Mutating a two-helix minibinder against a CID domain-containing protein

The starting design is a 63-residue minibinder whose two helices lie against a mostly helical target, a CID domain-containing protein from Bilateria.

Target sequence: MDAVNAFNMELFSMIDMKPPISRAKMMSVTKAAIKAIKLYKHVVQIVEKFIKKCKPELKVPGLYVIDSIVRQSRHQFGVDKDVFGPRFLKNFTETFQNLYHCQGEDKTKIVRVLNLWQKNGVFDTNILQSLVDMANGNISPNIA

Starting binder sequence: SEEKKEALENFARFLPYVIEALLWIIELFKKGEISEKEAIRSFRQYFKFFSKRRKELIEFLKQ

The predicted pose of the binder on its target:
Amino acid sequence: MDAVNAFNMELFSMIDMKPPISRAKMMSVTKAAIKAIKLYKHVVQIVEKFIKKCKPELKVPGLYVIDSIVRQSRHQFGVDKDVFGPRFLKNFTETFQNLYHCQGEDKTKIVRVLNLWQKNGVFDTNILQSLVDMANGNISPNIA
Amino acid sequence: SEEKKEALENFARFLPYVIEALLWIIELFKKGEISEKEAIRSFRQYFKFFSKRRKELIEFLKQ
């Protein structure tokens, strides 16, 4: 409980920060998430709720939190042992619909992350292409 | 001032996150996933977090 509570408070301290978020803050958030790995399902849920509720200017920082957690988990535990990547996938459509409420210029940053994930084999290509198509307006995101 | 208006709005945006965390702790306790001691400890952590942000807001508003 202490580790996931610390992660929750560390992430939500970002809610009123102005981008760019410092490398030190991103590292601190990532380390807290990894420390809370026993409750990884709650860690993922906390990130998804932050992305849903945060201001448009923090949507890309929220995506960078996902990327940082998944990269660190794959590096530290190995690709086959990473629990965070597969767990984030469960709600990626909804999460990326929320991410696309970002500022217009930031949409290119989202696509860049998706392309890097595709290039590096982080997630299945078909899933990533579907999210890229949504970003380009080929699939209309409609969440009330 | 405009800065004080923004500080109030940011604090108002922060409150729902604290409430949601407390409701989640209650749910875990009711399911038996955490002990009463763990629930109380977690409540104390979130109240300390809330109290710190409240004190910072009040101090800023007095300037």

On the binder's first helix, Tyr17 rests against the target's Phe12, Ile15 and Lys53, Glu20 pairs with target Lys49 and Lys53, and Trp24 covers target Met1, Val4 and His42. From the second helix, Ser42, Gln45 and Tyr46 hydrogen-bond to target Asn5, Phe49 leans on target Met9, and Arg41 and Arg53 form salt bridges with target Asp2 and Asp16, respectively. All structures here, and the effect of every mutation, are computed rather than measured. Each candidate is built from and compared with the working design, the best so far.

What does K31E, late in the first helix, do to predicted binding? It leaves it essentially unchanged. Neither lysine nor glutamate keeps a steady contact with the target, so the charge reversal probably goes unfelt. A salt bridge appears between binder Glu6 and target Lys18 without evident benefit, and the starting sequence stays.

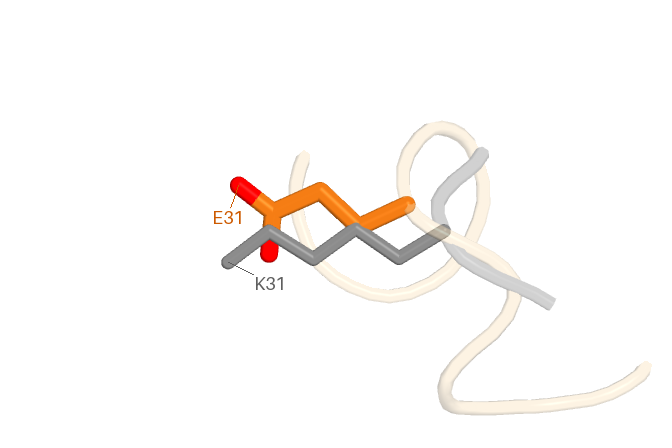
K31E, with no target residue near enough to draw; close-ups show the old side chain in gray, the new one in orange and target residues in blue. Only one of the repeated predictions is pictured each time, with dashes for its possible hydrogen bonds; the text follows the consensus of the predictions, so the two can differ.

How does E38D + Q45H + Y46W, all on the second helix, compare? It ranks lower and is set aside. The binder's Glu38 only grazes target Met1, but its Gln45 hydrogen-bonds to target Asp2 and Asn5, and its Tyr46 to target Asn5 and Asn8. Histidine and a bulky tryptophan may not reproduce that geometry, although the candidate has no reliable pose in which to check.

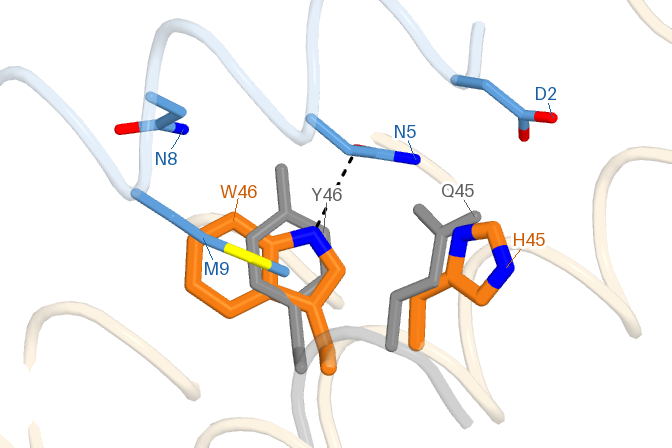
Y46W and Q45H, shown with target Asp2, Asn5, Asn8 and Met9.

What follows from R13Y on the first helix? The ranking holds about level. The binder's Arg13 lies against target Lys55, bringing two positive charges together, and tyrosine keeps the contact without the repulsion. Binder Asn10 also gains a hydrogen bond to that lysine. These favorable-looking changes bring no clear gain, and the mutation is not kept.

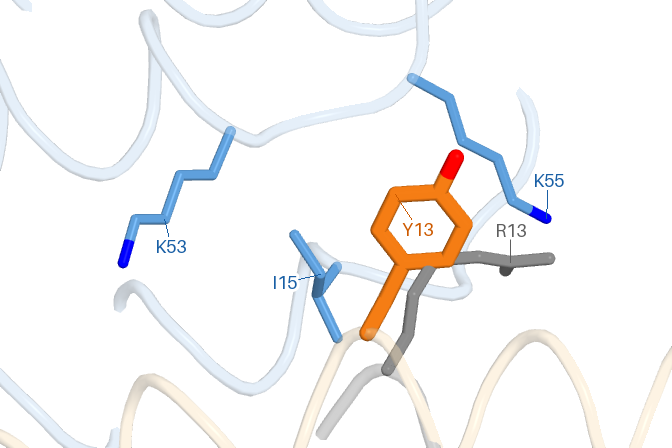
R13Y beside target Ile15, Lys53 and Lys55.

Does Y17L + W24S + S42R, spanning both helices, help or hurt? It is expected to hurt badly and is dropped. The binder loses the Tyr17 ring from target Phe12 and Ile15, the Trp24 ring from target Met1 and His42, and the small Ser42 that bonds to target Asn5. Lost packing or crowding by arginine could be responsible, but no dependable pose emerges to tell them apart.

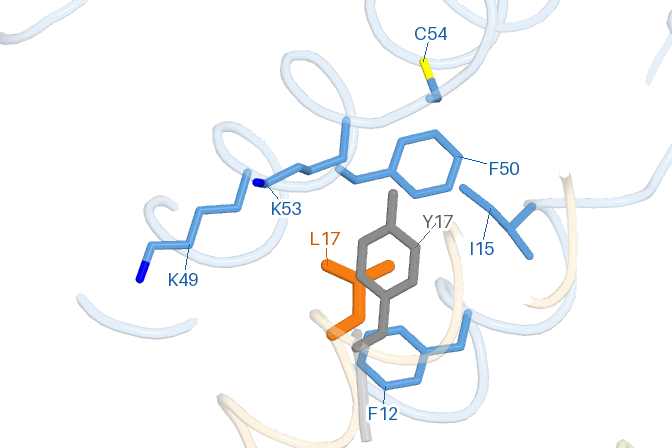
Y17L among target Phe12, Ile15, Lys49, Phe50, Lys53 and Cys54.

Where does R13E + W24S + F49L rank? It falls below the working design, which stays, and its pose is uncertain. Glutamate might be expected to suit target Lys55, but serine cannot cover the surface under binder Trp24, and leucine replaces the ring lying on target Met9. Two lower-ranked candidates now share W24S, which casts suspicion on it without isolating it.

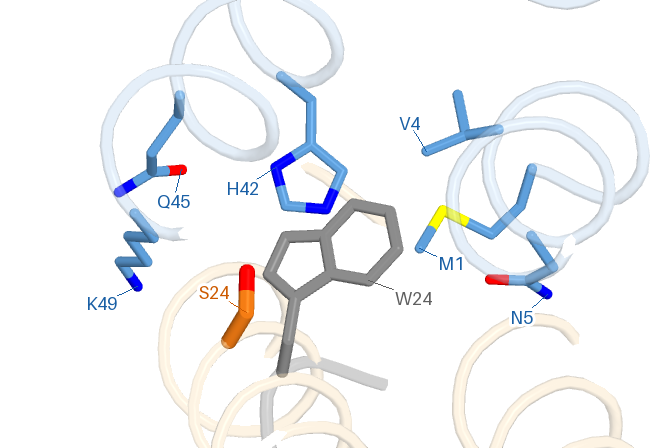
W24S with nearby target residues, including Met1, Val4 and His42.

What is the effect of L28Q, toward the end of the first helix? Predicted binding is stronger, and this becomes the working design. The binder's Leu28 packs against target Met1, whereas glutamine has no steady partner here. Elsewhere, binder Phe49 reaches target Phe12, Asn10 bonds to target Lys55 and Glu6 pairs with target Lys18, while Trp24 leaves target Val4. The binder may settle a little differently, but the local contacts do not explain the gain.

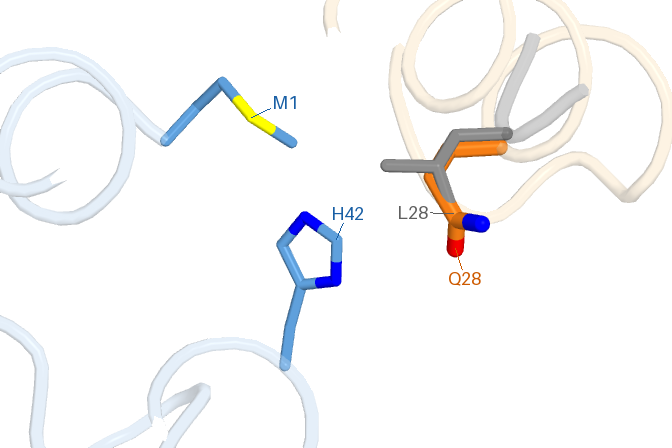
L28Q next to target Met1 and His42.

How does the interface respond to Y17M, in the middle of the first helix? The modelled interface improves greatly, and the mutation is carried forward. In the working design, binder Tyr17 packs only on target Phe12; methionine reaches Phe12, Ile15 and Phe50. A flexible, nonpolar chain plausibly fits this hydrophobic patch better than a rigid ring with a hydroxyl. Binder Arg13 and Glu20 also gain packing, on target Ile15 and Lys49 respectively.

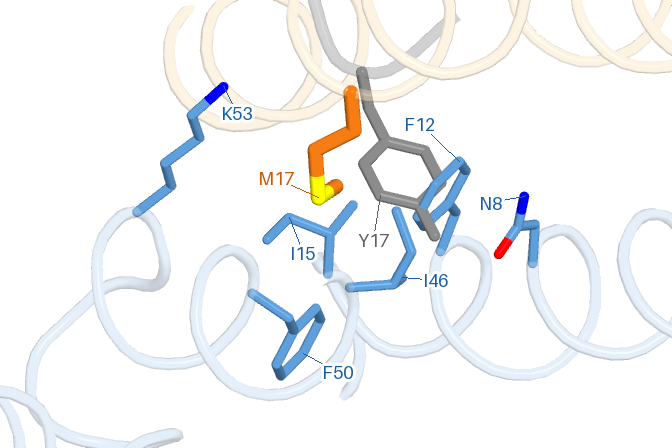
Y17M with surrounding target residues, including Phe12, Ile15 and Phe50.

What happens with F49N on the second helix? Predicted binding is weaker, so phenylalanine stays. The binder's Phe49 spans target Met9 and Phe12, while the smaller, polar asparagine touches only Met9. Binder Met17 and Val18 pick up some packing, but Glu20 loses its salt bridge to target Lys53 and Trp24 its hydrogen bond to target His42. This single mutation suggests that the site favors a large nonpolar group.

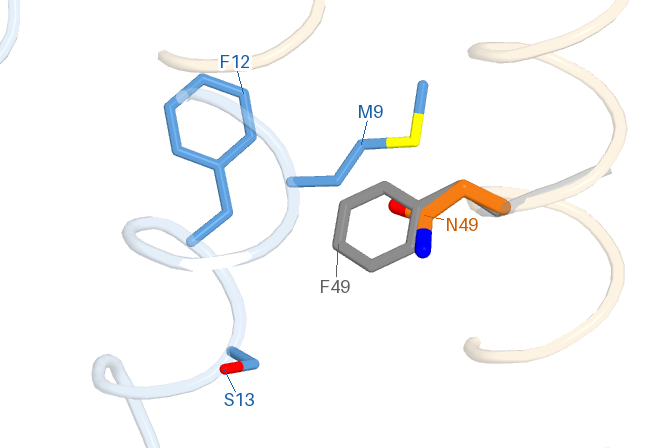
F49N facing target Met9, Phe12 and Ser13.

How does R13Y + L15A + E20D, all on the first helix, fare? It ranks higher and becomes the working design. The binder's Tyr13 lies along target Lys53, Cys54 and Lys55, replacing an arginine that touched Ile15 and Lys55 and bonded to the Lys53 backbone. The shorter binder Asp20 keeps the salt bridge to target Lys53 but gives up Lys49, and Met17 gains packing on Lys53. Binder position 15 has no steady contact either way. A neutral ring may suit the lysines, but R13Y alone made little difference earlier, so no single mutation can take the credit.

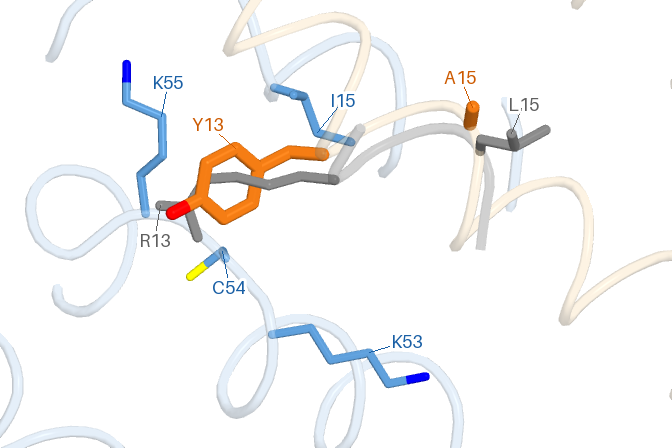
R13Y and L15A, with target Ile15, Lys53, Cys54 and Lys55.

What does E9T + F14Y + A21K do on that same helix? The modelled interface deteriorates sharply, and the candidate is discarded. The binder's Phe14 packs on target Phe12 and Ile15, but tyrosine retains only Ile15. Lysine at binder position 21, where alanine scarcely reached the target, bonds to target Asn8, and Thr9 loses a faint contact with target Lys55. Binder Trp24 also loses its bond to target His42. Added polar bulk near target Phe12 may be the problem, though the mutations are not separated.

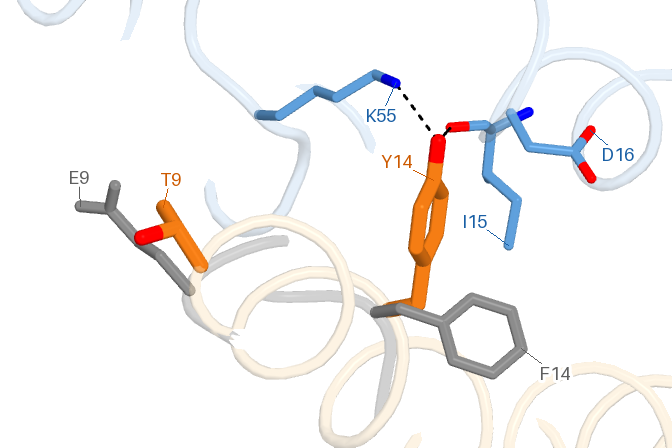
F14Y and E9T near target Ile15, Asp16 and Lys55, with the old binder laid onto the new pose.

Is predicted binding stronger or weaker with E6R + I25L + S42F? It is much weaker, and none of these is kept. The binder's Glu6 forms salt bridges with target Lys18 and Lys55, which arginine cannot replace. Leucine loses the contact of binder Ile25 with target Met1. Phenylalanine at binder position 42 packs on target Asp2 and Asn5 but lacks the serine's hydrogen bond, and neighboring Gln45 loses its bond to Asp2. The lost polar pairings probably contribute.

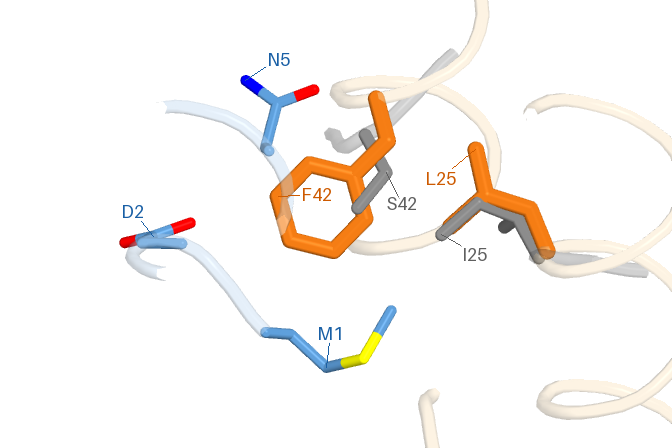
S42F and I25L beside target Met1, Asp2 and Asn5.

How does E6D + I25E + Q45A measure up? It ranks far lower, with no trustworthy pose, and the working design stands. Aspartate keeps the charge of binder Glu6 but has less reach toward the target's lysines. Glutamate puts a charge where binder Ile25 meets target Met1, and alanine cannot make the bonds from binder Gln45 to target Asp2 and Asn5. Any of these could matter.

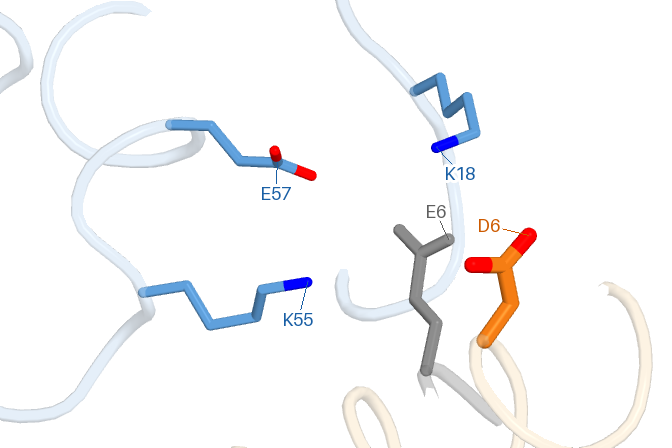
E6D with target Lys18, Lys55 and Glu57, the variant laid onto the earlier design's pose.

What comes of V18L + S42T + R53P, spread over both helices? The mutations are expected to hurt severely and are not retained. Proline removes the salt bridge from binder Arg53 to target Asp16 and tends to disrupt helices. The other two add bulk where binder Val18 brushes target Phe12 and Ser42 bonds to target Asn5. Proline is a natural suspect, but the pose is too uncertain to show what happens.

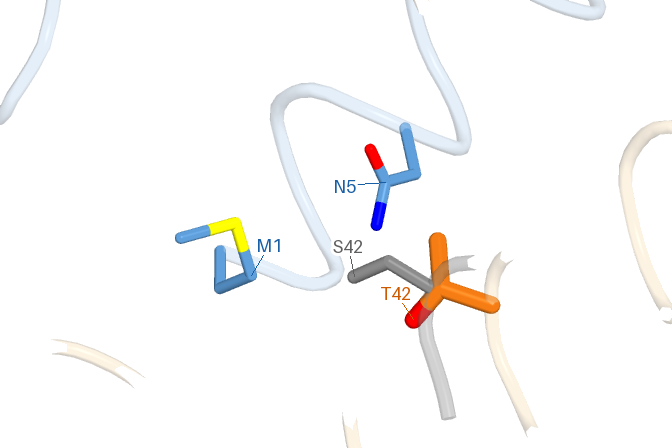
S42T near target Met1 and Asn5.

What is the result of R41I + Q45M + F49Q on the second helix? The modelled interface deteriorates, so the working design is unchanged. Isoleucine gives up the salt bridge from binder Arg41 to target Asp2. Binder Met45 packs on target Asn5 and Met9 instead of hydrogen-bonding, and binder Gln49, like asparagine before it, touches target Met9 but not Phe12. Nonpolar groups now occupy polar sites and vice versa, a likely mismatch that extra packing elsewhere does not offset.

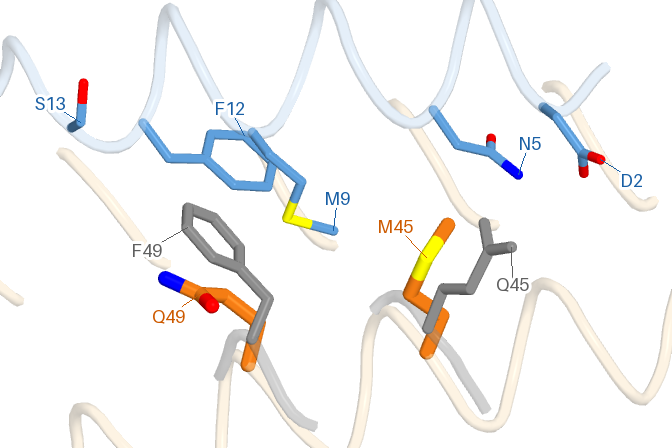
Q45M and F49Q with target Asp2, Asn5, Met9, Phe12 and Ser13.

How does R44E, also on the second helix, affect the ranking? It makes no appreciable difference and is not adopted. Neither side chain steadily touches the target, which probably explains the tolerance. Binder Gln28, which rests on target Met1 in the working design, loses that contact at no apparent cost.

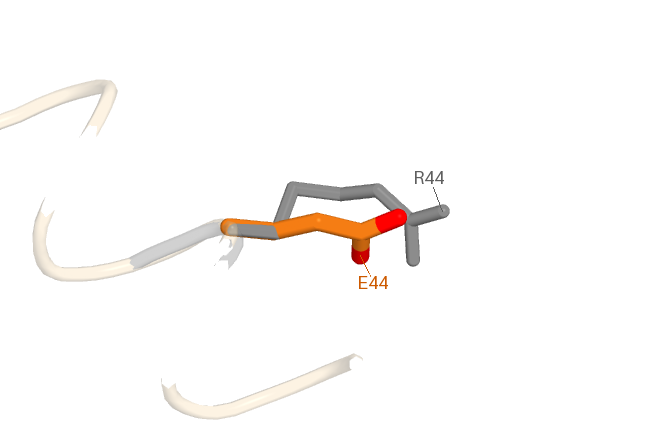
R44E, with no target residue close enough to be drawn.

What does Y13E + M17E + W24F, along the first helix, bring? Predicted binding is far weaker, and the candidate is set aside. Binder Glu17 forms salt bridges with target Lys49 and Lys53 but loses the methionine's packing on Ile15, Phe50 and Cys54. Binder Glu13 hardly reaches the target, and Phe24 still covers target Met1 and His42 but cannot hydrogen-bond to the histidine. Binder Phe14 also comes away from target Phe12 and Ile15. The new charge pairs seem a poor exchange for this packing.

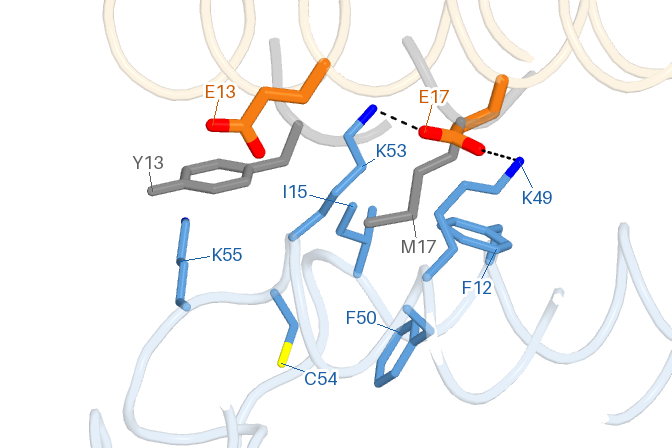
M17E and Y13E among target residues including Phe12, Ile15, Lys49, Phe50, Lys53 and Lys55.

The best design overall carries R13Y + L15A + Y17M + E20D + L28Q. It ranks far above the start, and its interface is predicted with confidence.

Final binder sequence: SEEKKEALENFAYFAPMVIDALLWIIEQFKKGEISEKEAIRSFRQYFKFFSKRRKELIEFLKQ

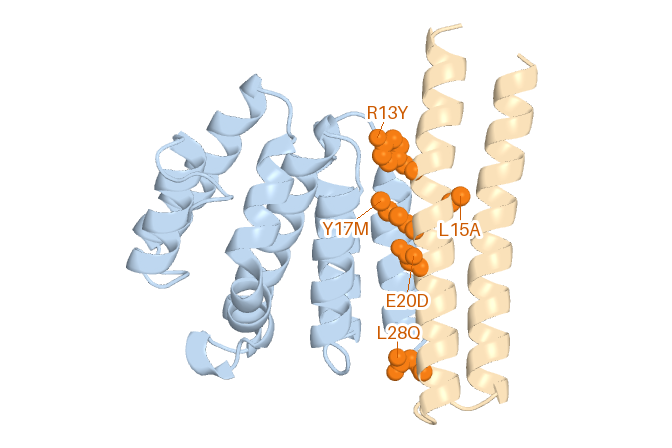
The whole final complex, with the target in pale blue, the binder in pale orange and side chains that differ from the start as orange spheres.

The predictions favor, above all, nonpolar cover for the target's Met9, Phe12, Ile15 and Phe50. Single mutations support a flexible methionine at binder position 17 and a large hydrophobic ring at 49. With less direct evidence, they favor keeping binder Phe14 on that patch, Tyr13 along target Lys53 to Lys55, and Trp24 and Ile25 over target Met1, with the tryptophan also bonding to target His42. Glutamine is preferred to leucine at binder position 28, for unclear reasons.

Around this core, the favored design matches polar groups: binder Ser42, Gln45 and Tyr46 bond to target Asn5, acids at binder positions 6 and 20 face target lysines, and arginines at 41 and 53 meet target Asp2 and Asp16. Most of this support comes from combined mutations. Binder positions 31 and 44 tolerate charge reversal. The predictions argue against a polar residue at binder position 49 and, more tentatively, against charge at 17, a small residue at 24, bulk at 21 or 42, proline at 53, and trading the hydrogen bonds to target Asn5 for packing.